# Side-chain swaps in a minibinder against the MPN domain of CD630_11440

The target is the MPN domain of the UPF0758 protein CD630_11440 from *Clostridioides difficile*, and the binder is a helical protein of 66 residues.

Target sequence: KIMNPWDIQRYYMDSLRYLKKEVFKAVLLNTKNEIISDVDVSIGTLSSSLVHPREVFKEAIRRSASKIIVMHNHPSGSVEPSREDKNITSRLIKCGEIIGIEIIDHIIIGDGLYFSFKENMII

Starting binder: DEELLKRLLGLAKRYFSPEQFERFMEHFTKKVGTMTEEEAEDYIKTLIEMIEEWFPEDIAEEEARQ

A model of the two together, with the target as the first chain:
């Protein structure tokens, strides 16, 4: 059901674009690329200490997910990834590669705009 | 080491669904196939540490059963 970053960002845009705080969300997918569920990992300013791989992968295992898309919003409305956004993403990707549950994208939601790490060749 | 592998497989079988366990075993087998014995042992240790960190409550329960 999810075939590209455009599909996922359209589904979550309205729930995230107006938020006044940063929310980091893990979207859990099955082998057919269907959304099983999503979980809010962190609310408030993002940091690597607030977004811990345990919180992402524990739920992925409990829900039998095969793949994960991570996303978060920027209350400013801009979508350019910060250094912390890149560090968090790299850390999660490394964990996913080790355990075999792939992080397939990180999507940043702004005010009607999105940024996909995969579309922009960052990953 | 046979004991490390046995522990890893026990943890994976306990926490993964049968479908996830199959996918995990495919991934694991491919990764170790590109490794020396020493590298594979370090990989197994890393996997054990990660799973134990993610599910600390169950590990405490298992130890209490001794």
């Amino acid at each position: 059901k999810i075939m590209n970053p455009w599909d996922i960002q359209r589904y979550y845009m309205d729930s995230l674009r107006y938020l006044k705080k940063e929310v980091f969300k893990a979207v859990l997918l099955n082998t057919k690329n269907e959304i099983i569920s999503d979980v809010d990992v962190s609310i408030g300013t993002l940091s690597s200490s607030l977004v811990h791989p345990r919180e992402v992968f524990k739920e992925a295992i409990r829900r039998s997910a095969s793949k994960i898309i991570v996303m978060h919003n920027h209350p400013s409305g801009s979508v350019e990834p910060s250094r912390e956004d890149k560090n968090i993403t790299s850390r999660l990707i490394k964990c996913g590669e080790i355990i075999g549950i792939e992080i397939i994208d990180h999507i940043i939601i702004g005010d009607g705009l999105y940024f996909s790490f995969k579309e922009n060749m960052i990953i | 080491d046979e004991e490390l592998l046995k522990r890893l497989l026990g943890l994976a079988k306990r926490y993964f669904s049968p479908e996830q366990f199959e996918r995990f075993m495919e991934h694991f087998t491919k990764k170790v196939g590109t490794m020396t014995e020493e590298e594979a042992e370090d990989y197994i240790k890393t996997l054990i540490e990660m799973i134990e960190e993610w599910f600390p409550e169950d590990i405490a329960e298992e130890e209490a059963r001794q």

The site spans two target helices and their adjoining loops. One helix presents Phe57 and Ile61 among the basic Arg54, Lys58 and Arg62, while the other presents Cys95, Glu97, Ile98 and Ile99. Thr31 and the stretch from Ser64 to Ser66 lie at the edge.

All structures and outcomes here are computed, so each verdict reflects a prediction and not a laboratory measurement. Every variant is made from, and compared with, the current lead, which at first is the starting design. Swaps always refer to binder residues.

## Q20D, L47H and M50F

Together, Q20D, L47H and M50F give a far poorer predicted binder. In the lead, Gln20 hydrogen-bonds to the target backbone at Ala60 and Ala65, while Leu47 and Met50 cover the target's Ile98 and, respectively, Ile99 and Cys95. The variant cannot be placed reliably. Added charge, polarity or bulk could each disturb this largely nonpolar interface.

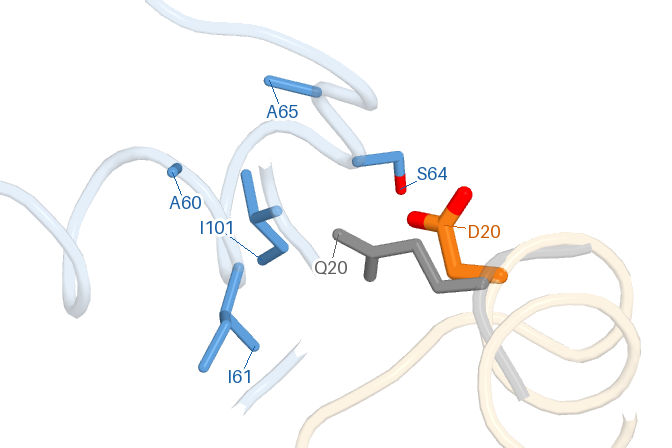
Q20D, with the variant laid onto the earlier pose near Ala60, Ile61, Ser64 and Ala65, shows the old side chain in gray, the new in orange and target residues in blue. Each close-up shows one of several predicted models, with close polar atoms joined by dashes; the text goes by what most predictions agree on, which may be fewer bonds.

## W54V

The W54V variant is a poorer predicted binder. Trp54, on the binder's third helix, lies across the target's Arg54, Phe57, Ile61 and Ile99. With valine, no dependable binding pose emerges, probably because so small a side chain cannot span that surface.

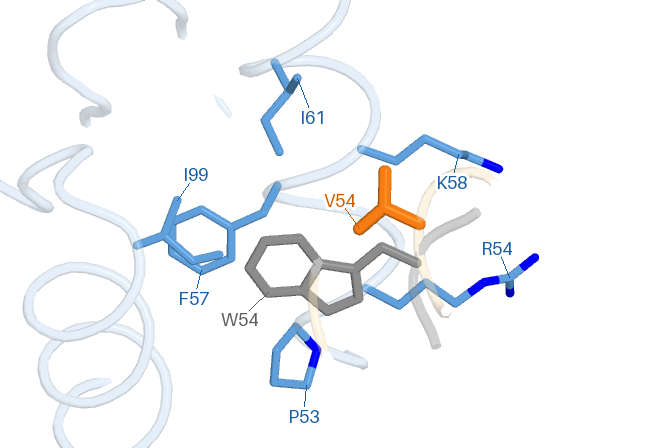
W54V is shown with the target's Arg54, Phe57, Ile61 and Ile99.

## E57Q

Predicted binding is essentially unchanged by E57Q. Glu57, on the fourth helix, only grazes the target's Lys58, and glutamine finds no lasting partner. A hydrogen bond from the binder's Glu53 to the target's His52 also disappears, so neither contact seems to matter much here.

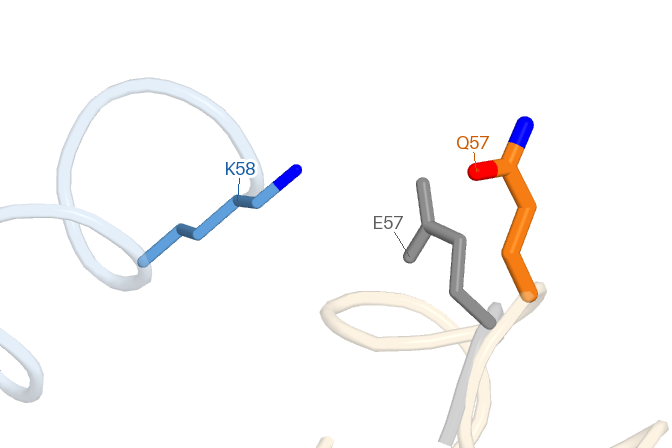
E57Q is shown beside the target's Lys58.

## Q20D

On its own, Q20D yields a much poorer predicted binder, with no trustworthy pose. Gln20, on the second helix, rests against the target's Ile61 and Ser64 while bonding to nearby backbone. Aspartate is shorter and charged, and partly burying that charge is likely to be costly. This swap is enough to sink the earlier triple variant, though its companions may also have done harm.

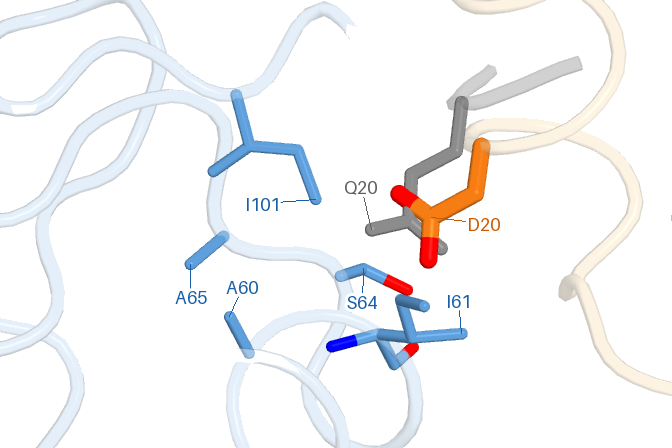
Q20D is shown among the target's Ala60, Ile61, Ser64, Ala65 and Ile101.

## E19M, R23A and E53K

The combination of E19M, R23A and E53K leaves predicted binding about level. Position 19 has no steady partner before or after, and Ala23 gives up arginine's contact with the target's Thr31 and Ser66. Lys53 loses the hydrogen bond to His52 and merely brushes the target's Arg54. That arginine gains contact with the binder's Pro56 and a salt bridge to Glu57, so gains may offset losses.

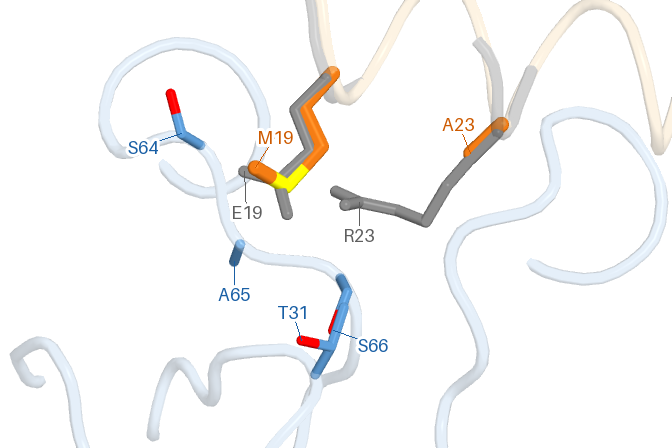
R23A and E19M are shown near the target's Thr31, Ser64, Ala65 and Ser66.

## Y15L

Y15L produces a better predicted binder and becomes the current lead. Both tyrosine and leucine, on the first helix, make only marginal contact with the target's Ile61. The gains lie elsewhere: the binder's Arg23 bonds to the backbone of Ala65, and Trp54 reaches Cys95. The smaller side chain may let the binder settle more closely, an indirect effect.

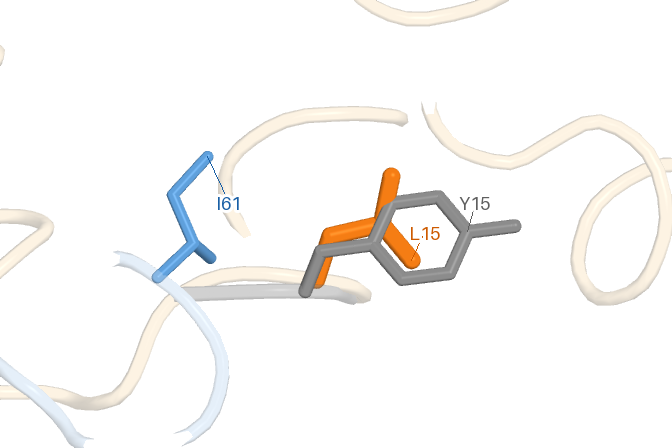
Y15L is shown beside the target's Ile61.

## F16Y, K31E and L47M

With F16Y, K31E and L47M, the design is a far poorer predicted binder and its placement becomes uncertain. In the lead, the loop residue Phe16 meets the target's Ile61 and Ile99, Leu47 meets Ile98 and Ile99, and Lys31 skims Glu97. A hydroxyl against isoleucines, a reshaped aliphatic contact and an acid beside an acid are all plausible causes, and this variant cannot separate them.

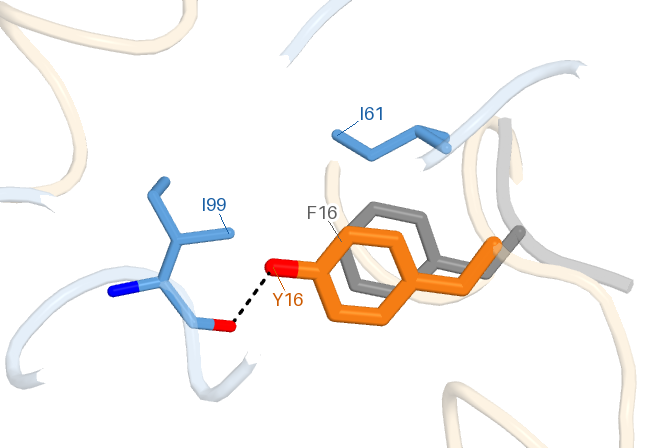
F16Y is shown with the target's Ile61 and Ile99.

## L15F, K31R and E53V

Combining L15F, K31R and E53V also gives a much poorer predicted binder. Arg31 gains a hydrogen bond to the backbone of the target's Glu97, while Phe15 and Val53 remain peripheral. However, the binder's Gln20 and Arg23 lose bonds to the backbone of Ile61 and Ala65, and Trp54 leaves Cys95. Restoring a ring at position 15 may undo the closer fit, although valine's low helix propensity could also contribute.

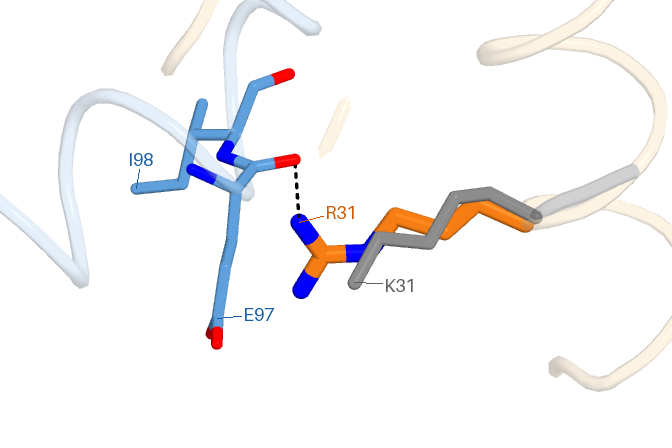
K31R is shown with the target's Glu97 and Ile98.

## E53P

E53P makes the design a far poorer predicted binder, without a reliable pose. Glu53 has only glancing contact with the target's His52 and Arg54, so there is little direct interaction to lose. More probably, proline, which lacks a backbone amide hydrogen, distorts the third helix right beside the binder's Trp54.

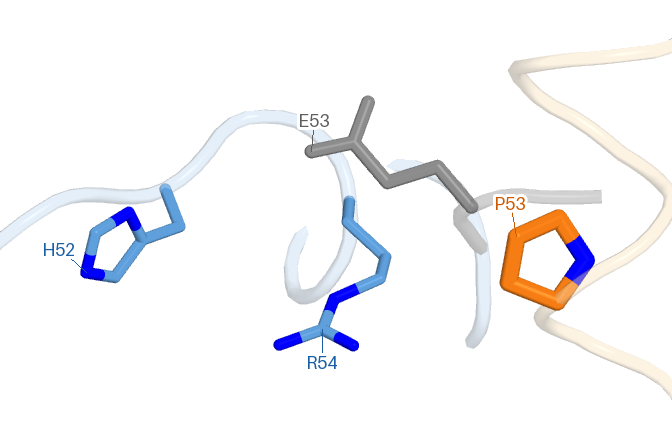
E53P is shown near the target's His52 and Arg54.

## R23W

A poorer predicted binder results from R23W. Tryptophan keeps contact with the target's Thr31 and Ser66 and adds Ser64, but loses arginine's bond to the Ala65 backbone. The binder's Phe24 reaches Ile99, yet Gln20 loses its bonds to Ala60 and Ile61 and its contact with Ser64. Since alanine was tolerated here alongside other swaps, crowding by the ring is a likelier explanation than the loss of arginine alone.

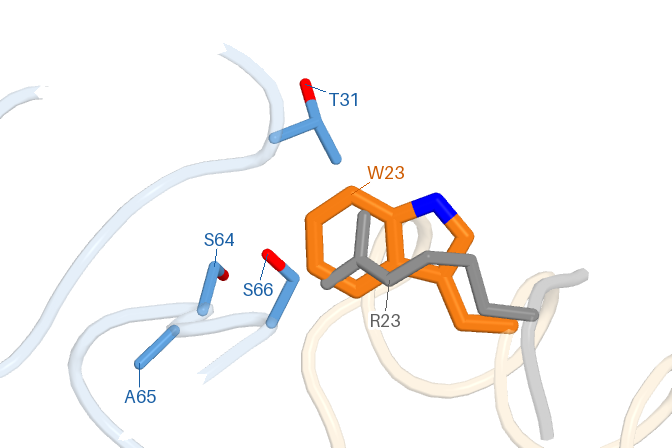
R23W is shown with the target's Thr31, Ser64, Ala65 and Ser66.

## Q20F

The Q20F variant is a better predicted binder and is carried forward. Phenylalanine forfeits glutamine's hydrogen bonds to the target backbone, but stays against Ile61 and Ser64 and extends to Ile101. The binder's Glu19 also meets Ser64, and Phe24 meets Ile99. Taken with the aspartate result, this suggests a recess that rewards nonpolar filling more than hydrogen bonding.

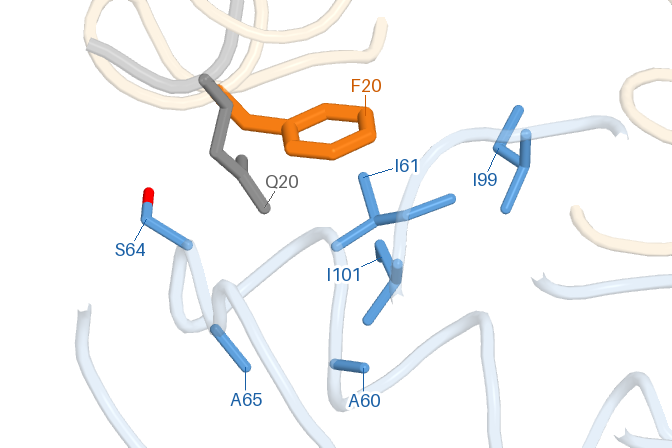
Q20F is shown among the target's Ile61, Ser64, Ile99 and Ile101.

## W54F

W54F is neither a better nor a poorer predicted binder, and the lead keeps tryptophan. Phenylalanine still covers the target's Pro53, Arg54, Phe57 and Ile61, though it falls short of Cys95 and Ile99, and the binder's Phe24 also leaves Ile99. Set against valine, this implies that a broad ring matters more than tryptophan's full reach.

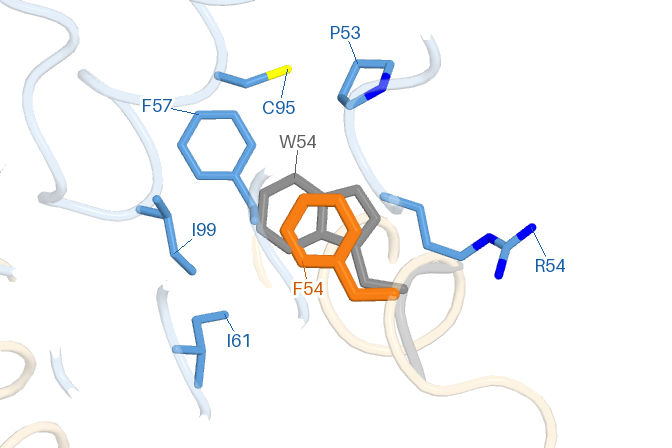
W54F is shown with the target's Pro53, Arg54, Phe57, Ile61, Cys95 and Ile99.

## F16L

Introducing F16L gives a far poorer predicted binder. Leucine still touches the target's Ile61, and the hydrogen bond to Ser64 passes from the binder's Ser17 to Arg23. These modest changes do not account for so large a loss. The ring may help shape the loop between the first two helices.

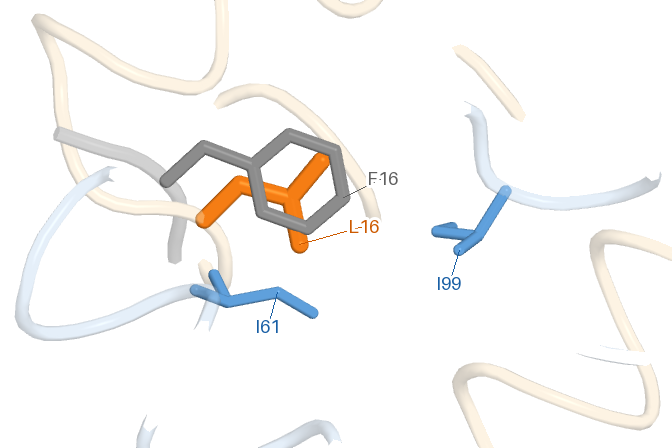
F16L is shown near the target's Ile61 and Ile99.

## E53D

Predicted binding holds steady with E53D, and the lead is retained. Glutamate and aspartate both sit at the fringe of the target's Arg54. Shortening the side chain while keeping its charge appears to matter little at this peripheral position.

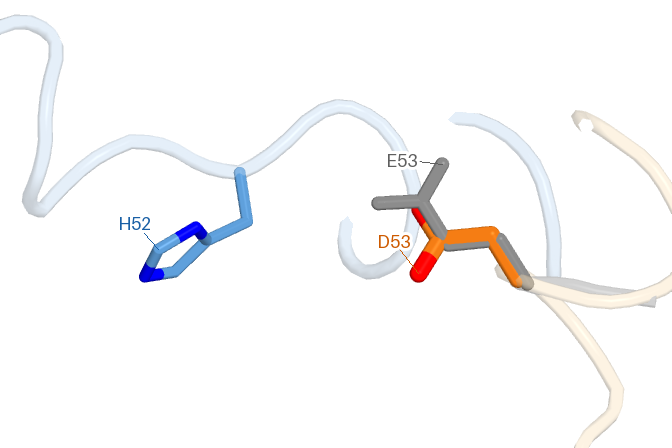
E53D is shown near the target's His52.

## F16V

Like the leucine variant, F16V is a much poorer predicted binder. Valine also maintains contact with the target's Ile61, so the contacts again leave the loss unexplained. That both aliphatic replacements fare badly suggests a need for phenylalanine's size or flat shape, beyond simple hydrophobicity.

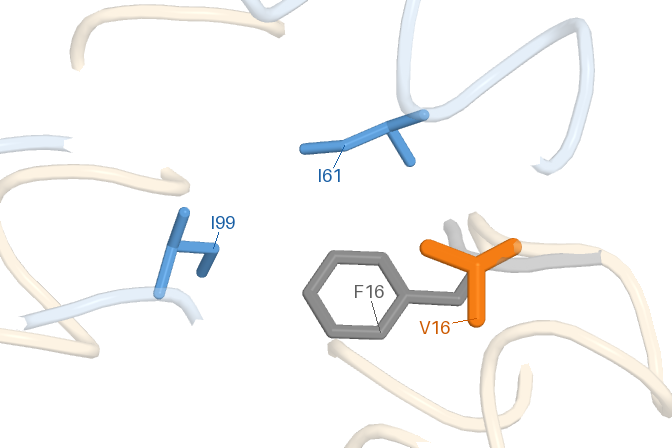
F16V is shown near the target's Ile61 and Ile99.

## S17P, E53D and D58E

S17P, E53D and D58E together make a better predicted binder, which takes over as the lead. Pro17 trades serine's hydrogen bond to the target's Ser64 for nonpolar contact with Ile61 and Arg62, and may stiffen its loop. Glu58 forms salt bridges with the target's Lys58 and Arg62, where the shorter aspartate scarcely reached Lys58. Asp53 gains a hydrogen bond, involving backbone, with Arg54. Because E53D alone was neutral, the other swaps are the likelier contributors, but neither is isolated.

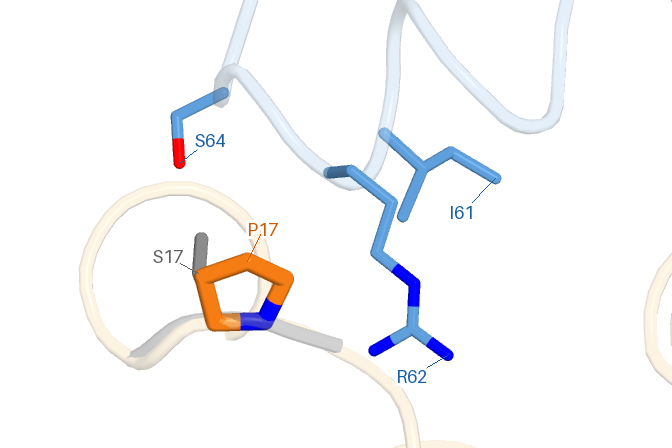
S17P is shown with the target's Ile61, Arg62 and Ser64.

## I59V

The I59V swap makes no appreciable difference to predicted binding and is not adopted. Neither side chain at this fourth-helix position stays in contact with the target, consistent with the small effect of removing a methyl group.

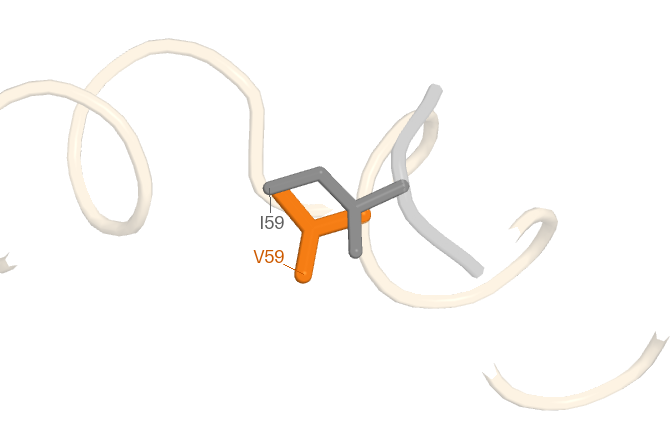
I59V is shown with no target residue close enough to be drawn.

## F20Y, F24Y and E58W

The variant carrying F20Y, F24Y and E58W is a far poorer predicted binder. Tyr20 keeps the ring's contacts and adds a hydrogen bond to the backbone of the target's Ile99, but Tyr24 largely withdraws from that residue. Trp58 loses the salt bridges to Lys58 and Arg62. Although the binder's Trp54 gains a backbone hydrogen bond with Lys58, the third helix sheds contacts with Cys95, Ile98 and Ile99. Both hydroxyls at the nonpolar patch and the lost charge pairing could be responsible.

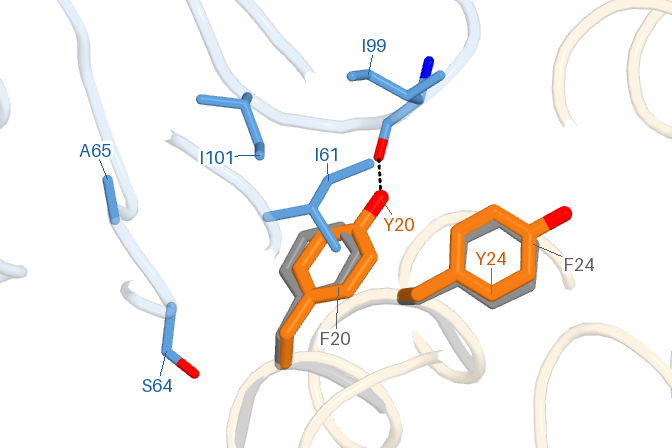
F20Y and F24Y are shown near the target's Ile61, Ser64, Ile99 and Ile101.

## L15W, I51V and F55Q

L15W, I51V and F55Q add up to a poorer predicted binder. Gln55 abandons the contacts that phenylalanine made with the target's Lys58 and Ile61, and Trp15 now lies against those residues. Position 51 remains at the margin of Ile99. The binder's Trp54 picks up Pro53, but Glu19 leaves Ser64 and Glu58 loses its salt bridges. The new ring seemingly fails to make up for these losses, though no single swap can be blamed.

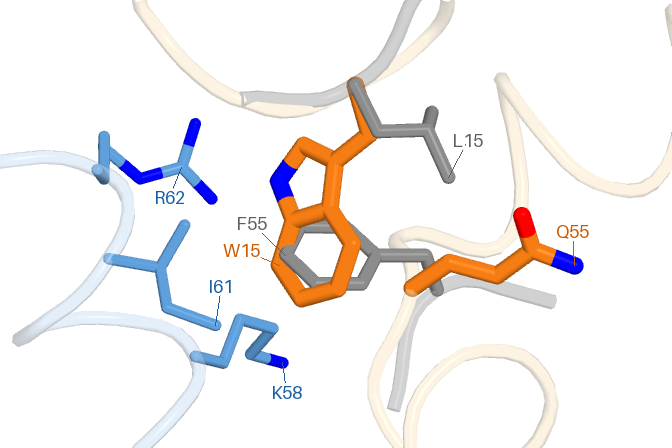
F55Q and L15W are shown with the target's Lys58, Ile61 and Arg62.

## What the predictions favor at this site

The best design overall carries Y15L, S17P, Q20F, E53D and D58E. It is a far better predicted binder than the starting design, and its interface is modelled with confidence.

Final binder: DEELLKRLLGLAKRLFPPEFFERFMEHFTKKVGTMTEEEAEDYIKTLIEMIEDWFPEEIAEEEARQ

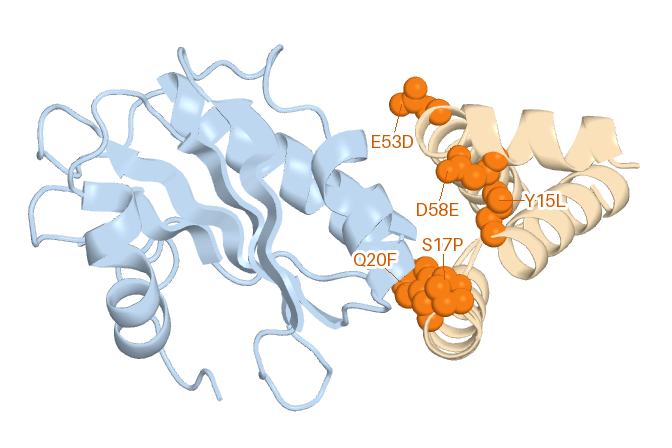
The final complex shows the target in pale blue and the binder in pale orange, with side chains that differ from the start as orange spheres.

The predictions favor aromatic side chains around the target's Ile61: phenylalanine at binder positions 16 and 20, and tryptophan or phenylalanine at 54. Phe55 joins this cluster, while Phe24, Tyr43, Thr46, Leu47 and Met50 cover the patch around Ile98 and Ile99, although none of these is tested alone. Leucine is preferred to tyrosine at position 15.

At the rim, the favored design uses Arg23 and His27 to hydrogen-bond to target backbone, and Glu57 and Glu58 to pair with the basic helix, although the charge at 57 proves dispensable in the starting design. Pro17 and Glu58 are supported only as part of a combination, and positions 53 and 59 accept conservative swaps.

The predictions argue against aspartate at 20, leucine or valine at 16, valine at 54, tryptophan at 23 and proline within the helix at 53. Overall, they favor well-fitted nonpolar coverage of the target's isoleucines, with charged groups kept to the edge.